The chemical problem at this site is to satisfy two kinds of surface at once. One is the exposed edge of a β-strand, whose backbone has hydrogen-bonding groups left to pair and whose side chains are mostly hydrophobic. The other is a neighbouring patch where aromatic rings lie close to both acidic and basic residues. A binder has to supply a strand for the first, greasy side chains for the rings, and polar groups placed well enough to repay the water they displace. The target is an ABC transporter ATP-binding protein from Candidatus Portiera aleyrodidarum, possibly a single domain of it. Proteins of this family hydrolyse ATP to drive transport across membranes. Structures and changes in binding alike are a model's computed predictions, and nothing here has been measured.

Target sequence: MPTSTLFLIEKPYLAIDSLRQVIAYPNKVKYSSQKNMELIFKLCKMDTLINELDCVCNWAQIFSGREQQIIYFARALISKPKLNFFDRASSFLDIEIEQYLYDVLIYYLPTTTLVIFSHKRSDYKFHVRIVDLRTLNQYAR

Starting binder, a 65-residue miniprotein: MPRSRRRRLVSFKAGPRANVIILGPPDLSEEEKEEAARYIEEMAERYGIPPEELEEIKREVARAQ

Structure prediction before any mutation:
């Protein structure tokens, strides 16, 4: 069962800890099986980091703003919240990766409500992709 | 286990400086709706979202699917 609401702001909180712990935040690392972690890393295009999973580092200084924002999507996949707010939480992502990652959340978190606020991507890509969910061709875009 | 592949999705511009995308939910408790409303109000001030759009966002987040 999803247990809570996630409020994701533009600048994530990344503790100095193992990447495994950083990805699980705010949840405690539990039995997220190795296979589940591998799947999440693959879905989030982070598979090159799987060998770093137990490395304790200052990930906030190692990861770019873009990479830090990708962590939010991994966290959402682990947490499975009922409600997930994104307050400019994908602002550093290019449009293609941003759309892909939200599509991942839409597919894998069918009972989660997403509420996304952004300043400028008022345009076309999100609008077209999302509207087409009403059509028979869900893969058009 | 629910199988909602056809999720309600709302996307609109909420004033000149904001885009809002809401992918609709299962039922929220009254406490969860109130918490969401307070946060949406805070975002409305931060983003300069006009009152009409603010109420639309609240309405969409509170709607059961």
């Amino acid at each position: 069962m999803p247990t809570s609401t996630l409020f994701l702001i533009e600048k994530p909180y990344l503790a100095i800890d193992s990447l495994r712990q950083v990805i699980a935040y705010p949840n405690k690392v539990k039995y997220s099986s190795q296979k589940n972690m591998e799947l999440i890393f693959k879905l989030c295009k982070m598979d090159t980091l799987i060998n770093e999973l137990d490395c304790v580092c200052n990930w906030a200084q190692i990861f770019s703003g873009r990479e830090q924002q990708i962590i939010y999507f991994a966290r959402a996949l682990i947490s499975k919240p009922k409600l997930n707010f994104f307050d400019r939480a994908s602002s550093f992502l290019d449009i293609e990766i941003e759309q892909y990652l939200y599509d991942v959340l839409i597919y894998y978190l069918p009972t989660t409500t997403l509420v996304i606020f952004s300043h400028k991507r008022s345009d076309y890509k999100f609008h077209v992709r999302i509207v087409d969910l009403r059509t028979l061709n869900q893969y058009a875009r | 286990m629910p199988r909602s592949r056809r999720r309600r999705l709302v996307s609109f511009k909420a004033g000149p400086r904001a885009n809002v995308i809401i992918l609709g939910p299962p039922d929220l408790s009254e406490e969860e709706k109130e918490e969401a409303a307070r946060y949406i109000e805070e975002m409305a001030e931060r983003y300069g979202i006009p009152p009409e759009e603010l109420e639309e966002i609240k309405r969409e987040v509170a709607r059961a699917q």

In the starting model, the binder's second strand (N19 to L23) runs along the target strand T113 to S118, with backbone hydrogen bonds from N19 to S118, I21 to I116 and L23 to L114. The binder's first helix covers F7, F85 and F117 of the target with Y39, I40, M43 and Y47, while E32 pairs with K82 and R46 with D87. In the loops, R7 reaches the backbone of I106, L109 and T112, and P25 and P26 touch T113 and T111. Each variant below is compared with the running best, which at the outset is this design.

The first variant carries I22T, in the binder's second strand. I22T, applied to this binder, is predicted to yield a looser binder of the target, and the running best stays as it is. In the running best, I22 rests against V115 of the target. The model gives no reliable placement for the threonine variant, so its new contacts are unknown. A likely reason for the loss is polarity: threonine brings a hydroxyl to a place where isoleucine offered only hydrocarbon to a valine.

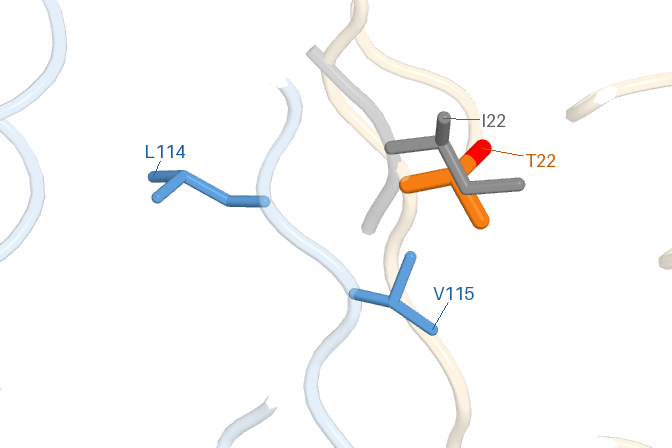
Close-up of I22T beside target residues L114 and V115, with the old side chain in gray, the new one in orange and the target in blue. Here and below, any dashes link polar atoms that lie close in one sampled model; only those that persist from model to model count as bonds in the text.

The next variant is I49V, in the loop that follows the first helix. As far as binding the target goes, I49V is predicted to be detrimental, and the mutation is not kept. I49 packs against the ring of F117 on the target. Valine is just as hydrophobic in character but one carbon smaller, so the loss probably reflects reduced coverage of that ring. No dependable pose exists to confirm this.

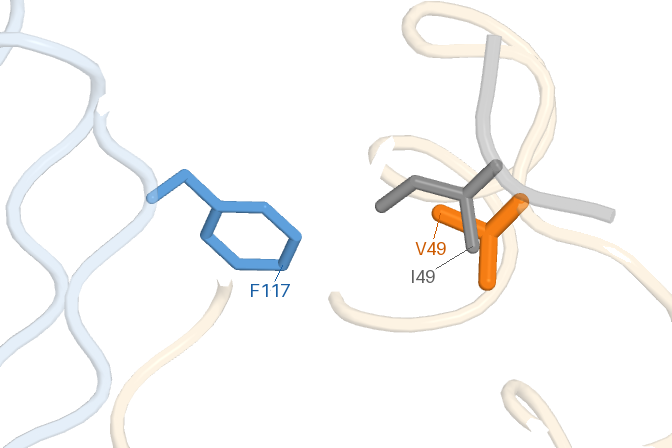
Close-up of I49V beside target residue F117.

The third variant, Y47F, falls near the end of the first helix. As a result of Y47F, predicted affinity toward the target is lost, and Y47 remains. This tyrosine hydrogen-bonds to D87 and to the backbone of F117, and it also packs on F117, S118 and H119. Phenylalanine keeps the aromatic ring and removes only the hydroxyl. Although the variant's own pose is uncertain, the simplest inference is that the hydroxyl's hydrogen bonds matter.

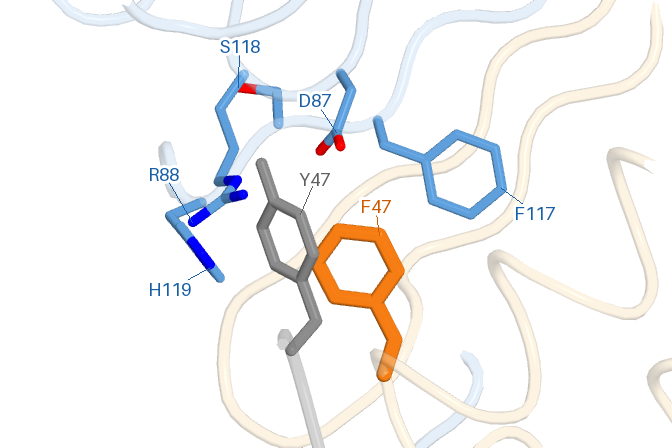
Close-up of Y47F beside target residues D87, R88, F117, S118 and H119.

Y47H tests a different ring at the same position. Seemingly, the Y47H variant's predicted affinity for the target is lower than that of the running best, which again stands. Histidine is aromatic and can form hydrogen bonds, but it is smaller than tyrosine and its polar atoms lie within the ring. It probably does not replace tyrosine's combination of broad ring and hydroxyl between D87 and F117, though here too the model settles on no clear pose.

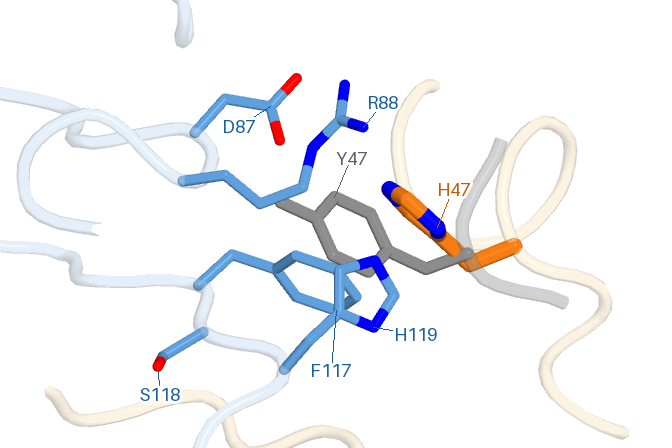
Close-up of Y47H beside target residues D87, R88, F117, S118 and H119.

N19A is a mutation at the start of the binder's second strand. My read on N19A is that it probably makes no real difference to affinity, as predicted, and the running best is unchanged. The backbone hydrogen bond to S118 survives, as it can when only a side chain is cut back. Contact with R121 disappears, and in a shifted pose P25 and P26 also lose their contacts with T113 and T111. That these losses cost nothing overall suggests that the contacts are weak ones, or that the shift compensates for them.

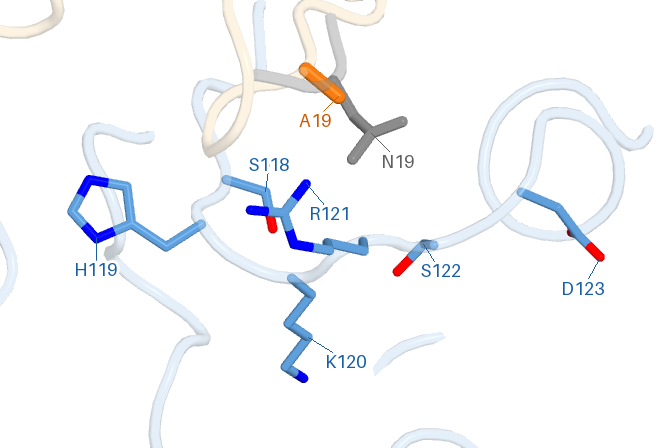
Close-up of N19A beside target residues S118 to D123.

L23A shortens a side chain at the far end of the same strand. L23A, applied to this binder, is predicted to yield a tighter binder of the target, and it is carried forward into a new running best. Alanine retains everything listed for leucine: packing on I106 and L114, and the backbone hydrogen bond to L114. The pose shifts, so that E35 gains a hydrogen bond to T5 while E32 loses its salt bridge with K82. Perhaps the smaller side chain lets the two surfaces settle together better, but the contacts alone do not prove it.

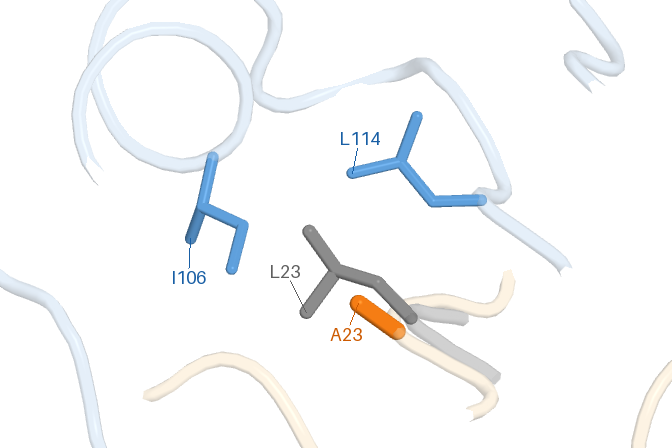
Close-up of L23A beside target residues I106 and L114.

V20T changes another residue of this strand. As far as binding the target goes, V20T is predicted to be strongly detrimental, and the running best keeps its valine. V20 packs on F117. Threonine is close to valine in size and shape, so the main difference is a hydroxyl in place of a methyl group. The probable cause is therefore polarity set against an aromatic ring, although the variant has no trustworthy pose from which to read its contacts.

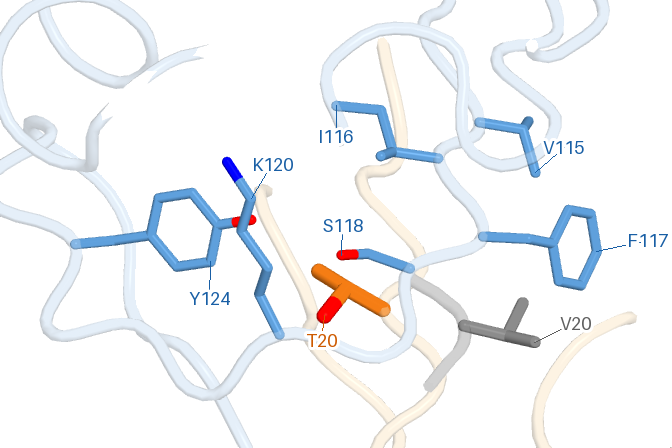
Close-up of V20T beside target residues V115, I116, F117, S118, K120 and Y124.

P25L lies in the loop just after the strand. As a result of P25L, a large share of the predicted affinity toward the target is lost, and P25 stays. In the running best the proline only grazes T113, whereas leucine packs on it. The shifted pose also lets I22 pack on V115 and the backbone of G24 hydrogen-bond to T113. Against this, R7 gives up hydrogen bonds to the backbone of L109 and T112, and Y47 no longer packs on S118. Leucine's bulk may force this poor exchange.

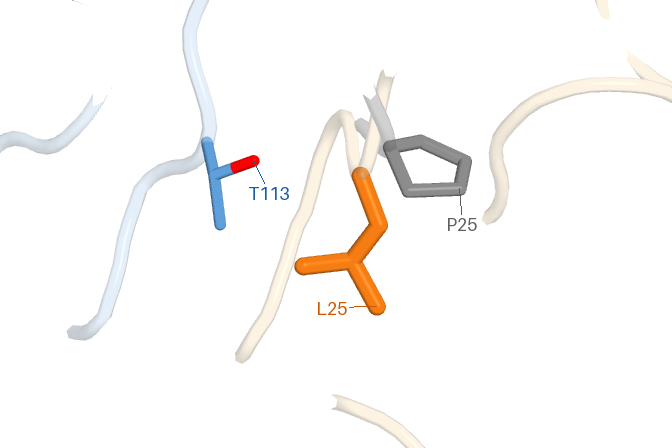
Close-up of P25L beside target residue T113.

Y47V returns to the helix tyrosine, now in the L23A background. Seemingly, the Y47V variant's predicted affinity for the target is far lower than that of the running best, which is retained. Y47 here bonds to D87 and to the backbone of F117, and packs on D87, F117, S118 and H119. Valine has neither ring nor hydroxyl, so it can offer neither the hydrogen bonds nor the same broad packing. Its actual placement remains unresolved.

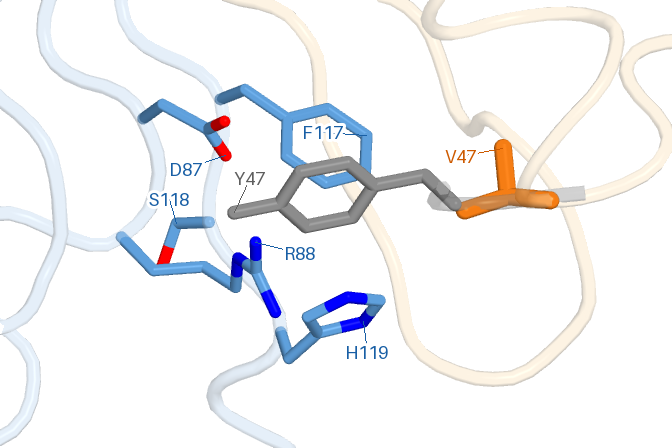
Close-up of Y47V beside target residues D87, R88, F117, S118 and H119.

G24R puts a long, charged side chain into the loop between A23 and P25. My read on G24R is a probable loss in affinity, predicted to be a large one, and G24 is kept. Glycine makes only slight contact with T112 and T113, and arginine makes scarcely more than a slight contact with T113. Elsewhere, E32 regains its salt bridge with K82, which evidently does not rescue the variant. The contacts do not account for so large a loss; the sheer size of arginine where there was no side chain is one possibility.

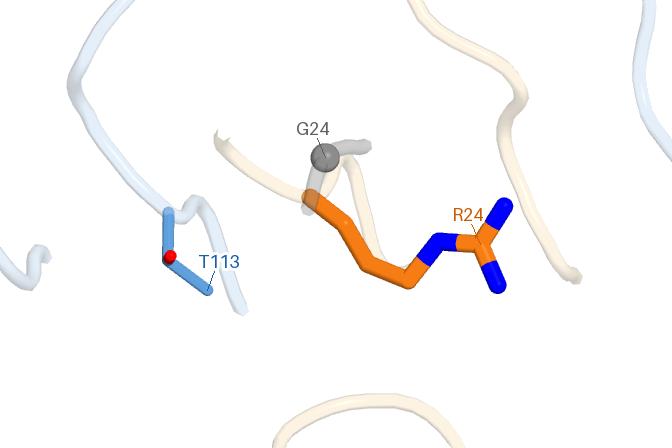
Close-up of G24R beside target residue T113, with the earlier binder superposed on the new pose.

P25A takes the neighbouring loop position to a small side chain. P25A, applied to this binder, is predicted to yield a tighter binder of the target, and it joins L23A in the running best. Alanine packs on T111 and T112, where proline had only grazed T113, and in the shifted pose L9 of the binder comes to pack on I106. Since leucine fails here, removing proline is not sufficient in itself. A small residue seems to suit this loop.

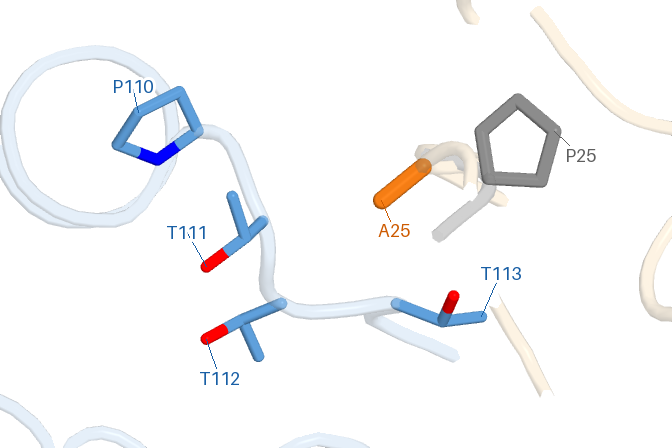
Close-up of P25A beside target residues P110 to T113.

E60D lies in the binder's second helix, away from the main interface. As far as binding the target goes, E60D is predicted to be strongly detrimental, and E60 is retained. Neither the glutamate nor the aspartate holds a lasting contact with the target, and both carry the same charge. The pose does move: E32 gains its salt bridge with K82, while E35 stops packing on T5 and Y47 on S118. These modest changes do not explain the size of the loss.

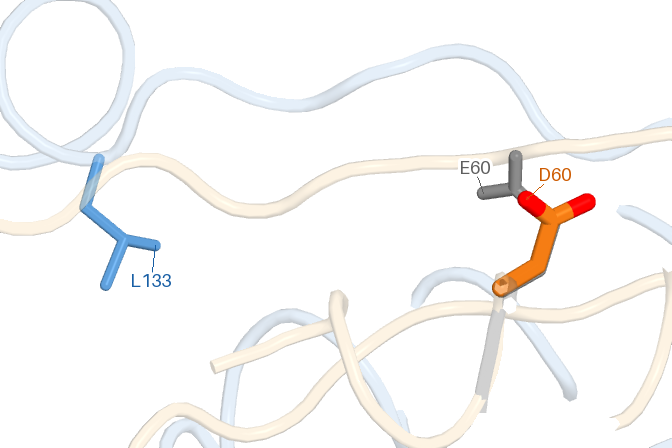
Close-up of E60D beside target residue L133.

R8L replaces a positive charge with a hydrophobic side chain near the binder's N-terminus. As a result of R8L, much of the predicted affinity toward the target is lost, and R8 stays in the running best. Neither residue touches the target steadily. In the shifted pose R7 loses its hydrogen bond to the backbone of T112 and A25 its packing on T112, while E32 again pairs with K82. The losses around T112 may contribute, but they seem too small to be the whole cause.

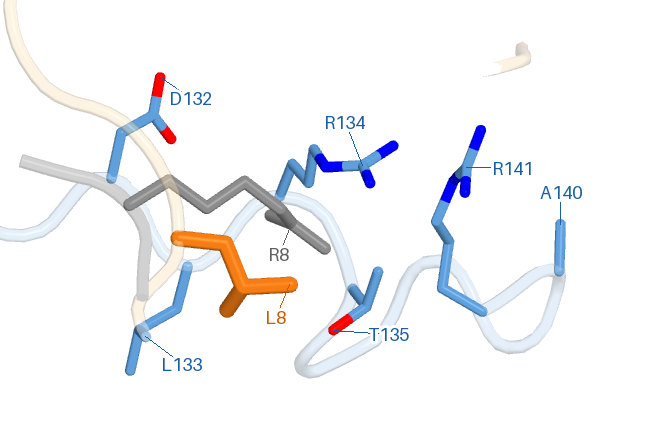
Close-up of R8L beside target residues D132 to T135, A140 and R141.

R46N removes a charge from the first helix. Seemingly, the R46N variant's predicted affinity for the target is the same as that of the running best, and the mutation is not carried forward. R46 forms a salt bridge with D87, and asparagine makes no lasting contact at all. An evident interaction thus vanishes at no net cost. One plausible reason is that R46 also sits near R88 of the target, whose like charge would offset part of what the salt bridge provides.

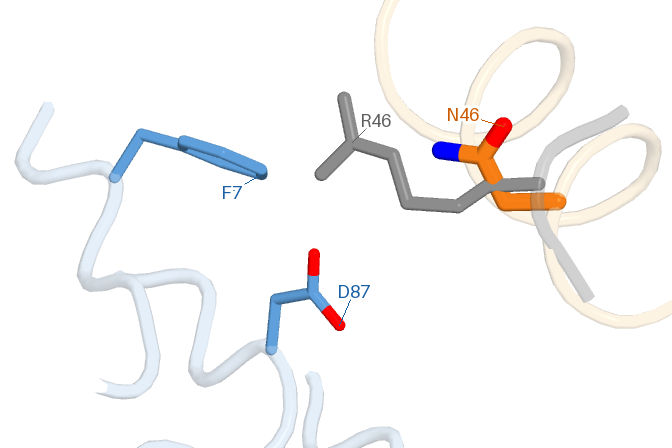
Close-up of R46N beside target residues F7 and D87.

L9R exchanges a hydrophobic residue for a charged one in the binder's first strand. My read on L9R is a probable loss in affinity, again predicted to be large, and L9 is kept. The leucine packs on I106, F126, V128 and I130 of the target, a thoroughly greasy group. Arginine makes only faint contact with D103, I106 and T135, and E35 loses its packing on T5. The likely reason is plain: a charged side chain is a poor substitute for hydrocarbon in such surroundings.

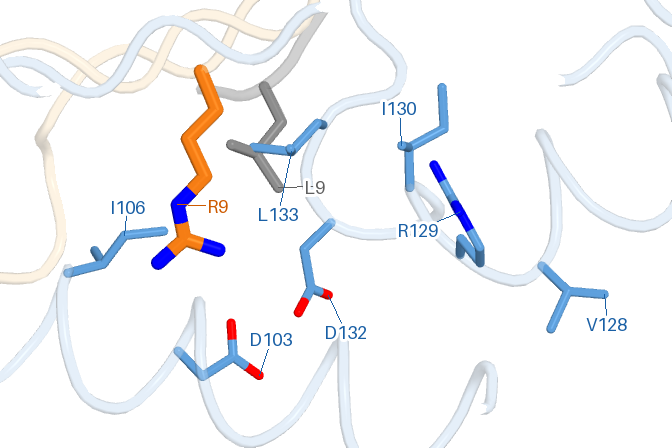
Close-up of L9R beside target residues D103, I106, V128, R129, I130, D132 and L133.

Y39V trims an aromatic residue in the first helix. Y39V, applied to this binder, is predicted to yield a tighter binder of the target, and it is carried forward with L23A and P25A. Y39 packs on T5, F7 and F85; valine keeps the two phenylalanines and gives up T5, and I40 loses its contact with F85. The count of contacts falls, so they do not explain the gain. Possibly a compact, wholly hydrophobic side chain suits the two rings better than a tyrosine with a hydroxyl to accommodate.

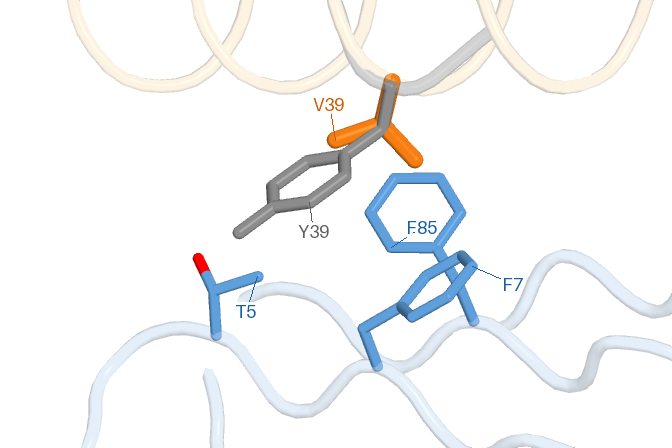
Close-up of Y39V beside target residues T5, F7 and F85.

E35I swaps a charged residue for a hydrophobic one, also in the first helix. As far as binding the target goes, E35I is predicted to be neutral, and the running best keeps its glutamate. E35 hydrogen-bonds to T5 and packs on it, whereas isoleucine packs on L83 instead, and Y47 loses its contact with R88. A polar interaction is apparently exchanged for a hydrophobic one of similar worth.

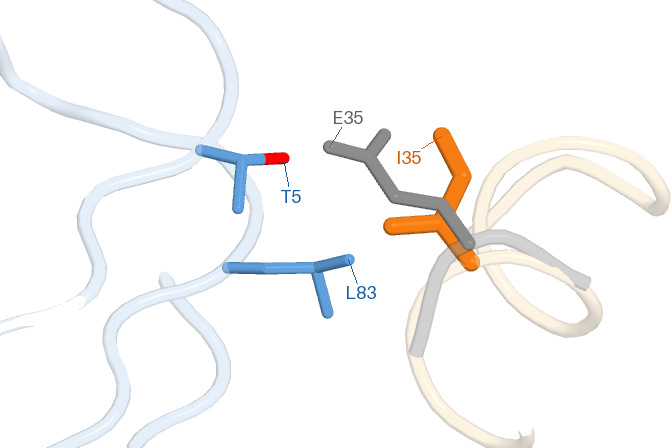
Close-up of E35I beside target residues T5 and L83.

The overall best design is therefore the starting binder with L23A, P25A and Y39V, and its predicted affinity is far higher than that of the start.

Final binder sequence: MPRSRRRRLVSFKAGPRANVIIAGAPDLSEEEKEEAARVIEEMAERYGIPPEELEEIKREVARAQ

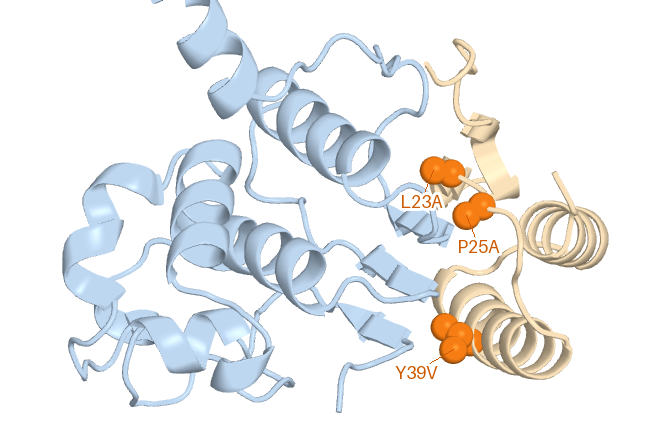
The whole final complex, with the target in pale blue, the binder in pale orange, and the side chains changed from the start (A23, A25 and V39) as orange spheres.

What this target wants from a binder, as far as the predictions show, is first a strand laid along L114 to S118. N19, I21 and A23 hold it there through backbone hydrogen bonds. On this strand the predictions favor hydrocarbon side chains at positions 20 and 22, facing F117 and V115, since threonine loses at both. Position 23, near I106 and L114, does better with alanine than with leucine, while the side chain of N19 appears dispensable.

Position 47 carries the most consistent lesson. Tyrosine offers both a ring and a hydroxyl to D87 and F117, and phenylalanine, histidine and valine are all predicted to be worse. Nearby, position 49 favors isoleucine over valine against F117, and position 39 favors valine over tyrosine against F7 and F85. Bulk is thus helpful only where the surface has room for it. Position 9 favors leucine over arginine beside I106.

In the loop, the predictions favor alanine at position 25, with both proline and leucine inferior, and glycine rather than arginine at position 24. Visible charge pairing is a poor guide: R46 can lose its salt bridge with D87 without predicted cost, and the bridge between E32 and K82 reappears in several variants that are much worse. Glutamate and isoleucine are about equal at position 35. Finally, R8 and E60 are best left alone, although neither touches the target steadily and the reason for their importance remains open.